Engineer: The target is the DUF6362 domain-containing protein from Alphaproteobacteria: METSVPDQILARLTEAVEVIAVTGKGDGPRAVLASWPECQGKIARRRRTYPPRAISRAEEAITWFSLIEDPDARRALQFEVMCKAGGGKFSRICEKYGWKRSTVTSRNKAVLRRLAKRLGEESPVDH

The starting minibinder is: MDDDDDDDDDDDRNAMFLFFAALAFLLRRRAPGDPGAEDIRRRMEELAERAREDREQMDEYWEEAEELFRELLEIERERRR

The two are predicted to dock like this:
Amino acid sequence: METSVPDQILARLTEAVEVIAVTGKGDGPRAVLASWPECQGKIARRRRTYPPRAISRAEEAITWFSLIEDPDARRALQFEVMCKAGGGKFSRICEKYGWKRSTVTSRNKAVLRRLAKRLGEESPVDH
Amino acid sequence: MDDDDDDDDDDDRNAMFLFFAALAFLLRRRAPGDPGAEDIRRRMEELAERAREDREQMDEYWEEAEELFRELLEIERERRR
């Protein structure tokens, strides 16, 4: 099978959040701004800016969450991506919400595979 | 009910604040000056303030934030018709 397709989608989503956290510094609502420095301390390791192509890729990828119709599945993937980007612990979220970590991680992989198929359908028969 | 086990118990709230940051980012880049987008921004600010104050209704706040996100994408789809 094509190696790493779900891993590629996950990496794109994770990078999108990292880019947004750096690029959108100071853009959000006041309540988010008040908490912002602690949230992103581990995200913006050595970069203060990103090139326009990276910003455009992040802008596109962040909309992919809207293609996940099951709200429980969408939320679980959002938490995993945000923790990966922001340095939080997804296992702690699973513990708080009573999720079995291995089950949710496997479901997130299946969601990423379905997402990859949906994205391929935007240009499926063009050849 | 027990909500002071650990200082790291904010991981889900921090995740939601990153989601708000993503929404604010898209509003700035995709619909600058659009009256509908300005309304979404105002509603987002009110929602984020409630979410900062109240950790008990996180699921409701996520659902509201996702609705705002969907409305933004709808504005963009209407503009491209």

Analyst: Every structure and binding change here is a computational prediction, not a measurement.

Engineer: Binder A21, in helix 1, rests against target W36. True or false: A21F binds less tightly than the starting design.

Analyst: False; it is predicted to bind more tightly and becomes the working design. F21 keeps target W36 and adds K25, G28, V32 and L33, probably filling space that alanine leaves empty.

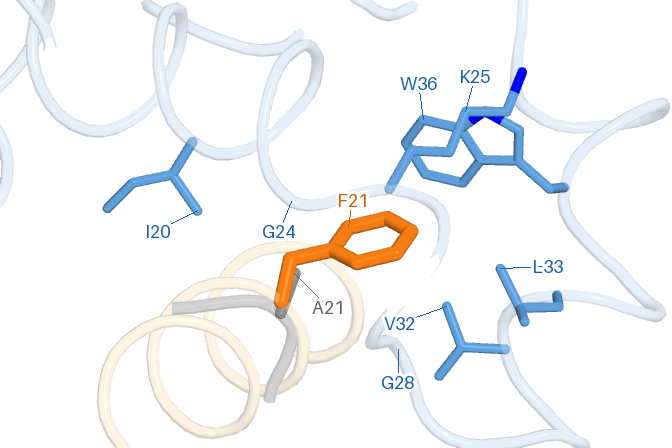
A21F, with the old side chain gray, the new one orange, and target residues including K25, V32 and W36 blue. The close-ups each come from a single predicted structure, whose polar contacts are dashed; the text follows the consensus of the predictions, so the two can differ.

Engineer: Binder D12 touches target F79 and I93, salt-bridges K96 and hydrogen-bonds Y97. Binder N14 touches target C39. Is D12L/N14E favourable?

Analyst: No, the prediction is unfavourable. E14 keeps its contact, but L12 lies against target F79, K96 and Y97 without the polar bonds. That loss may be the cost, though neither swap is isolated.

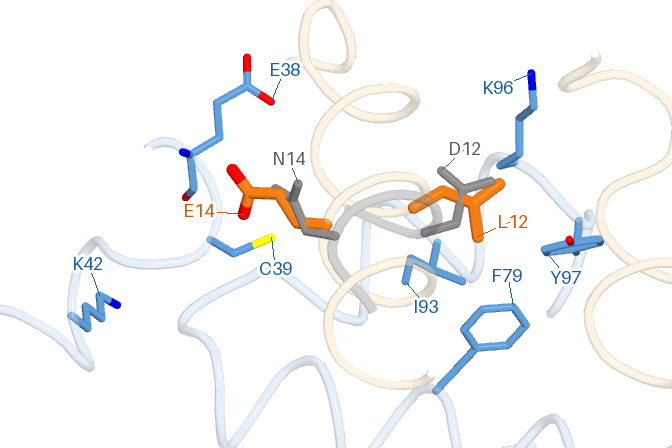
D12L/N14E beside target C39, F79, K96 and Y97.

Engineer: In binder helix 2, M44 and E45 touch target P29, and E45 also bonds to target R30's backbone and charged side chain. Your verdict on M44H/E45M: tighter, looser or the same?

Analyst: Looser, as modelled. H44 has no stable contact and M45 retains only target P29, so the missing bonds to R30 are a plausible cause.

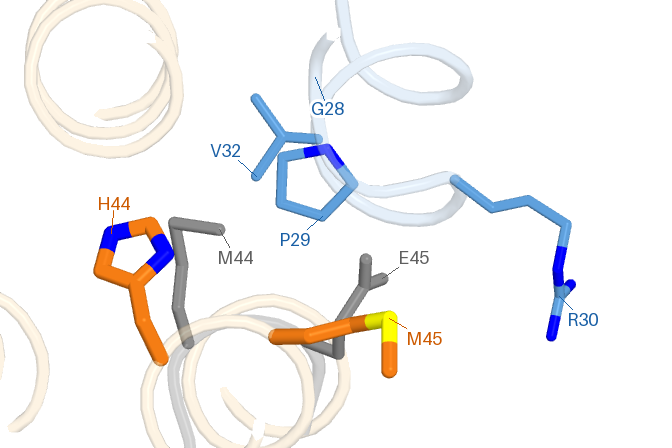
M44H/E45M near target P29 and R30.

Engineer: In binder helix 3, E63 pairs with target R75, while E66 pairs with target R74 and hydrogen-bonds Q78. True or false: E63L/E66K weakens binding.

Analyst: True, predicted binding is far weaker, and the mutant cannot be placed reliably. Removing two acids and adding a lysine probably suits these arginines poorly.

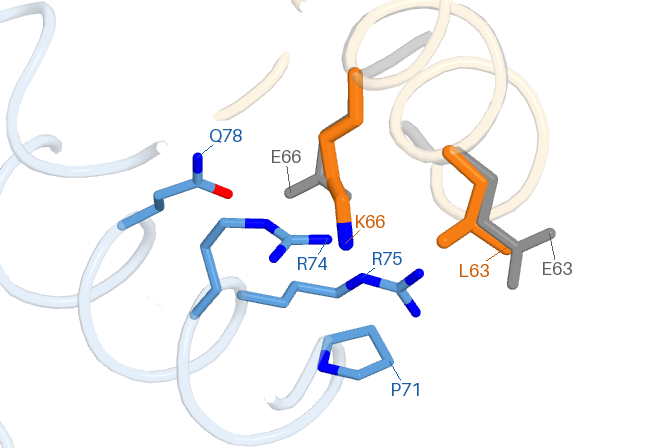
E63L/E66K laid onto the working design's pose, near target R74, R75 and Q78.

Engineer: Binder F20, in helix 1, lies against target P29 and V32. Is F20R a favourable swap?

Analyst: No, it is computed to be strongly unfavourable. There is no trustworthy pose to inspect, but a charge may be unwelcome on this nonpolar patch.

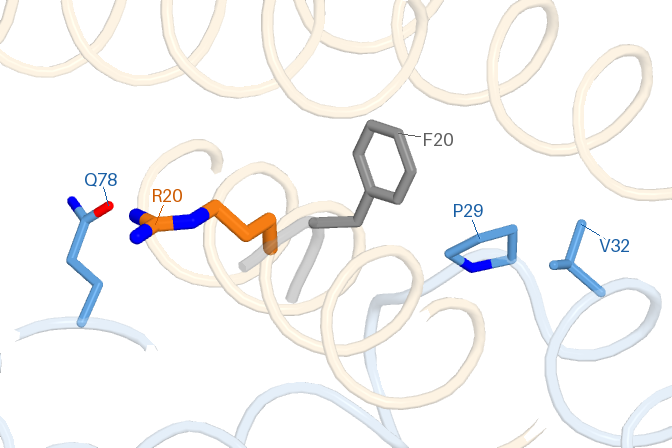
F20R with target P29 and V32.

Engineer: Binder R28 salt-bridges target D27, and binder L73 grazes target T63 and S66. Is R28M/L73I tighter, looser or the same?

Analyst: Looser, by prediction. I73 meets target S66, and M28 still touches target D27 but cannot pair with its charge. That may explain it, although either swap could contribute.

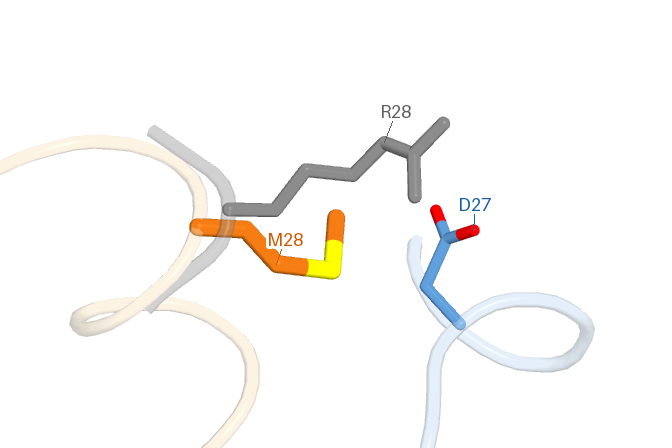
R28M beside target D27.

Engineer: Binder R29, in helix 1, salt-bridges target E59. True or false: R29L binds less tightly than the working design.

Analyst: True, in the model. L29 still touches target E59, but the bridge disappears, as does the one from binder R30. This acid seems to need positive partners.

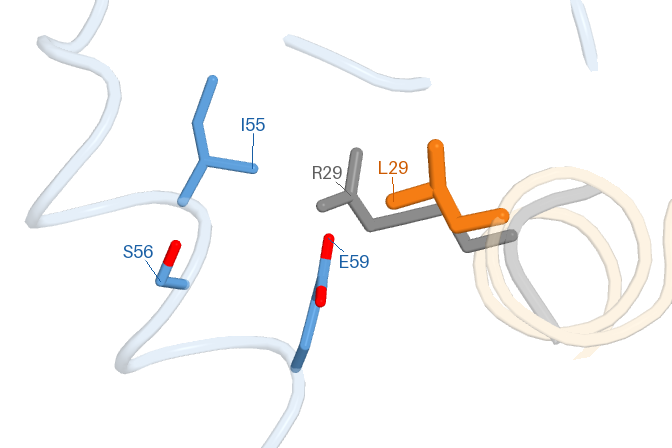
R29L near target I55, S56 and E59.

Engineer: Binder A15 sits against target F79 and M82, and binder A24 against target D27. Does A15G/A24I help?

Analyst: No, predicted binding falls sharply. I24 reaches target D27 and P29, while G15 hardly meets its former partners. Glycine may cost both packing and helix stability, but isoleucine's share is unknown.

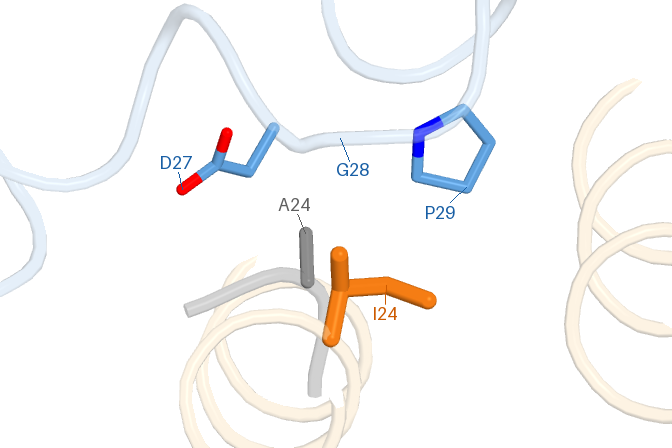
A24I beside target D27, G28 and P29.

Engineer: Binder F17 touches target V32 and S35, and binder F20 covers target P29 and V32. What is the verdict on F17N/F20L?

Analyst: About the same predicted binding, so the working design still carries only A21F. N17 keeps target V32, and L20 just brushes target P29. New packing by binder F21 and A22 on target I20 may compensate.

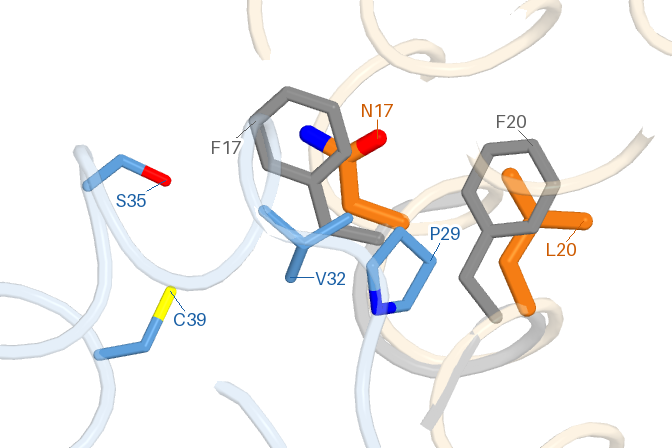
F17N/F20L near target P29, V32 and S35.

Engineer: Binder D11 touches target G88 and I93 and hydrogen-bonds the K89 backbone. True or false: D11S loosens binding.

Analyst: False; computed binding is roughly equal, and D11 stays. Serine keeps the backbone bond and the contact with target I93, suggesting that a small polar group suffices.

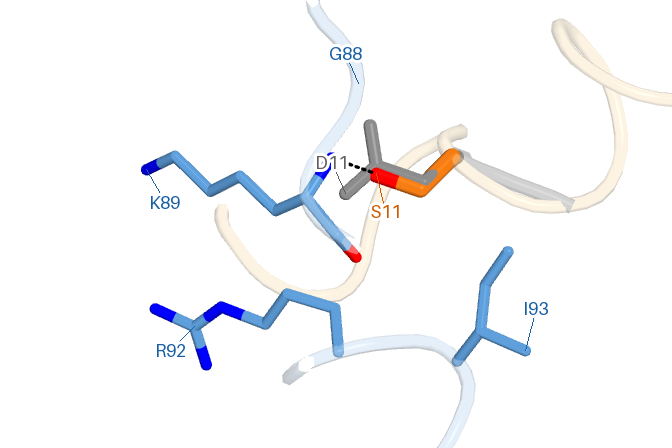
D11S beside target G88, K89 and I93.

Engineer: Binder D8, in a loop, skims target R92, while binder E45 bonds to target R30. Is D8E/E45K favourable?

Analyst: No, it is predicted to be unfavourable. Neither new residue holds a steady contact. Lysine beside target R30 is a likely problem, though it is not tested alone.

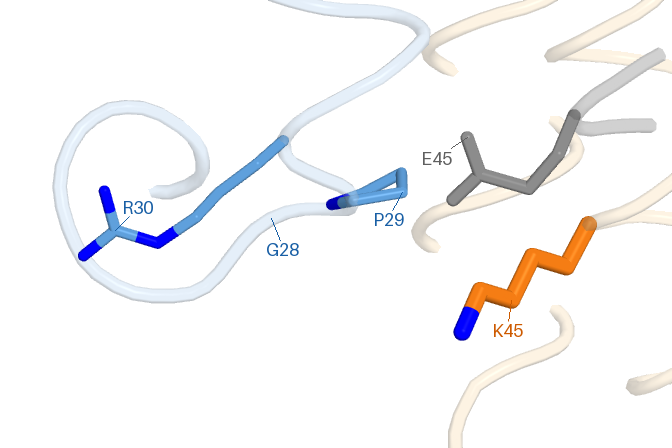
E45K near target G28, P29 and R30.

Engineer: Binder F21 nestles among target K25, G28, V32, L33 and W36, and binder A24 touches target D27. Tighter, looser or the same for F21Y/A24N?

Analyst: Much the same in the model, so it is not kept. Y21 hydrogen-bonds the target backbone from G24 to D27, and N24 bonds to it at D27, while binder R41 loses its bond there. The cost of pulling polar groups out of water may cancel the gains.

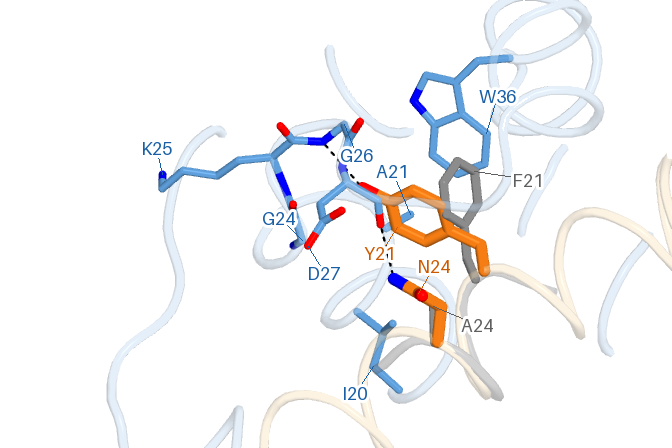
F21Y/A24N with target G24, K25, G26, D27 and W36.

Engineer: Binder E45 touches target P29 and bonds to R30. True or false: E45M alone weakens binding.

Analyst: True, weaker binding is expected. Methionine keeps target P29 but loses the bonds to R30. With binder M44 intact, this points more directly to glutamate's polar interactions.

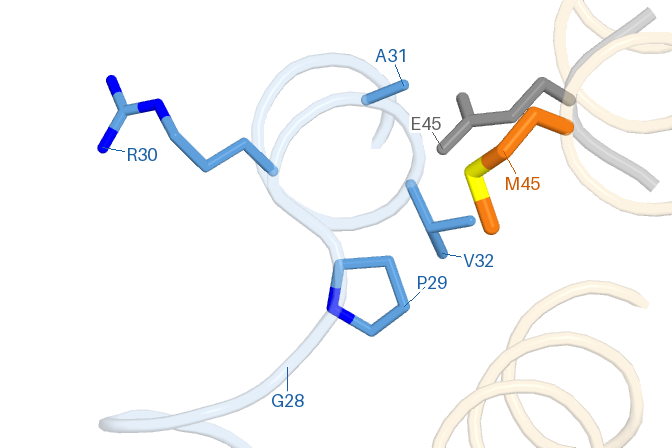
E45M beside target P29 and R30.

Engineer: In binder helix 1, F19 touches target M82, and F20 touches target P29 and V32. Is F19W/F20L favourable?

Analyst: Yes, it is predicted to be favourable, and both swaps join the working design. W19 spans target I62, F65 and M82, while L20 keeps target V32. The larger ring's reach is a plausible reason, but neither swap is tested singly.

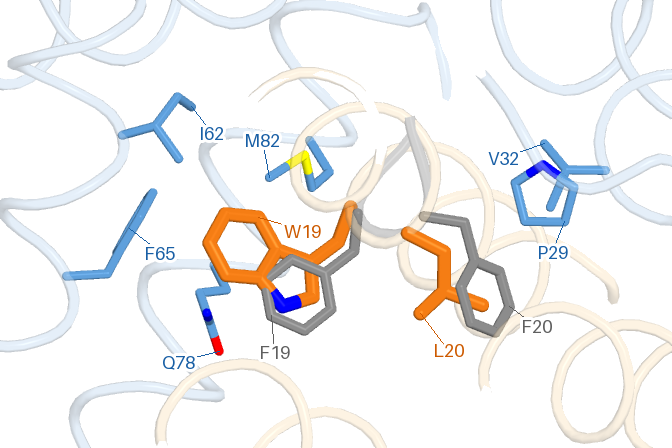
F19W/F20L near target V32, I62, F65 and M82.

Engineer: Binder E45 now lies against target P29 and R30, hydrogen-bonding the latter's backbone. Your verdict on E45P?

Analyst: Looser, as computed. P45 touches target A31 instead. The lost hydrogen bond probably matters, and proline may also distort helix 2.

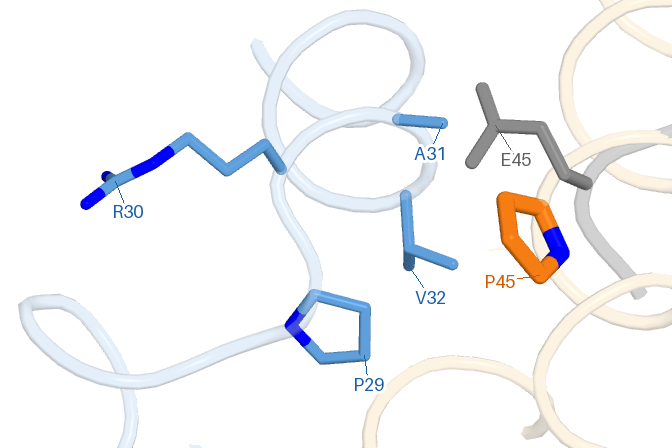
E45P with target P29, R30 and A31.

Engineer: Binder D8 only grazes target R92. True or false: D8Q binds less tightly than the working design.

Analyst: False; predicted binding is about equal, and D8 stays. Q8 leans on target R92 and hydrogen-bonds it through its own backbone, but these contacts bring no clear benefit, perhaps because the loop is mobile.

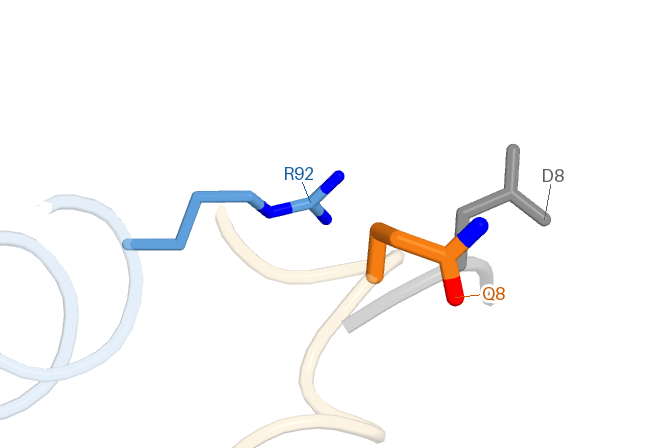
D8Q beside target R92.

Engineer: Binder A22 touches target I20, and binder R29 pairs with target E59. Does A22G/R29S favour binding?

Analyst: No, the predicted loss is large. G22 scarcely reaches target I20 and I62, and S29 offers target E59 a hydrogen bond in place of a salt bridge. Poorer packing, a floppier helix and lost charge pairing may add up.

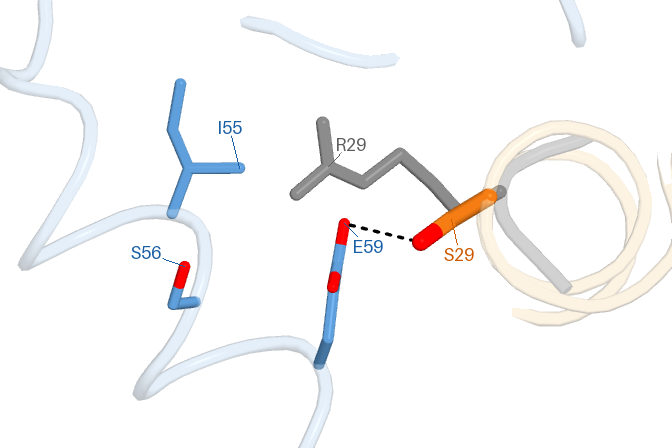
R29S near target I55, S56 and E59.

Engineer: Binder D59, in helix 3, salt-bridges target R75. Is D59K tighter, looser or the same?

Analyst: Looser, by prediction. K59 finds no lasting partner, presumably because the reversed charge turns attraction into repulsion.

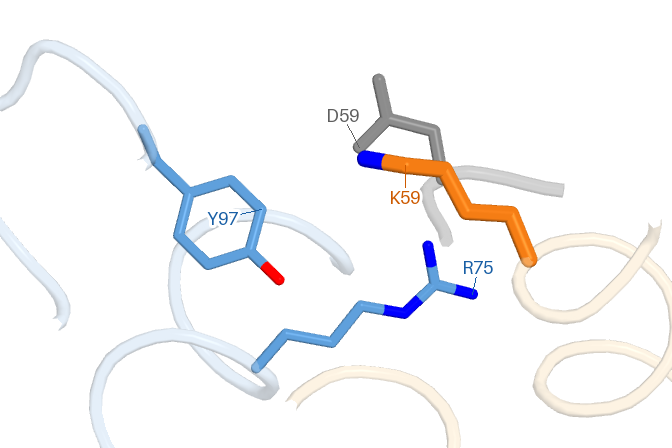
D59K with target R75 and Y97.

Engineer: Binder E45 contacts target P29 and the R30 backbone. True or false: E45L weakens binding.

Analyst: True, in the model. Leucine keeps only target P29. Like methionine, it cannot supply glutamate's hydrogen bond, which probably explains the loss.

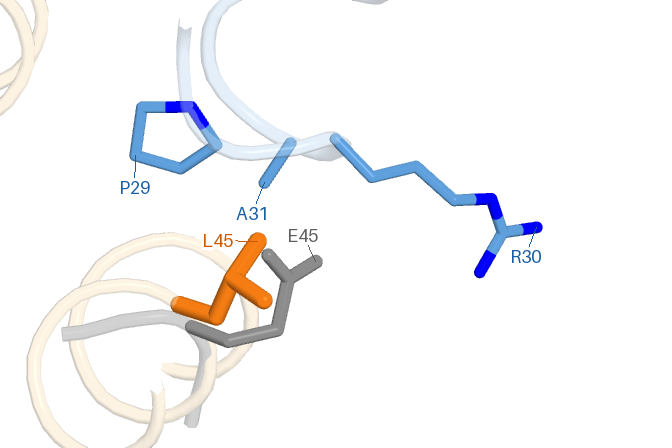
E45L beside target P29, R30 and A31.

Engineer: Which design comes out best overall?

Analyst: The F19W/F20L/A21F mutant, predicted to bind far better than the start, with a confidently modelled interface: MDDDDDDDDDDDRNAMFLWLFALAFLLRRRAPGDPGAEDIRRRMEELAERAREDREQMDEYWEEAEELFRELLEIERERRR

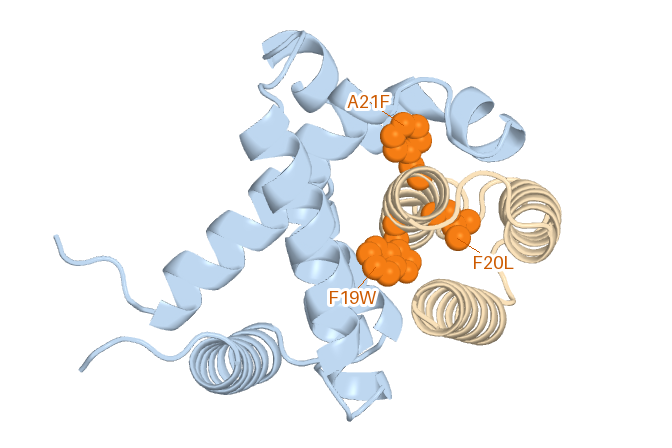
The final complex, with the target pale blue, the binder pale orange, and the side chains changed by F19W/F20L/A21F as orange spheres.

Engineer: What does this target want from a binder?

Analyst: The predictions favour a hydrophobic helix 1 with large aromatics: binder F21 against target I20, V32 and W36, and binder W19, gained together with L20, against target I62, F65 and M82. Binder A15, L18, A22 and F25 complete that face.

Around it, they favour matched polar partners. Binder acids D12, D59 and E66 meet target K96, R75 and R74, respectively. Binder R28 pairs with target D27, binder R29 and R30 pair with target E59, and binder E45 hydrogen-bonds the target R30 backbone.

They tolerate glutamine at binder position 8 and serine at 11, but extra hydrogen bonds do not guarantee a gain. They disfavour arginine at 20, replacing E45, and removing or reversing those paired charges. Glycine at 15 or 22 also looks risky, though that evidence comes only from double mutants.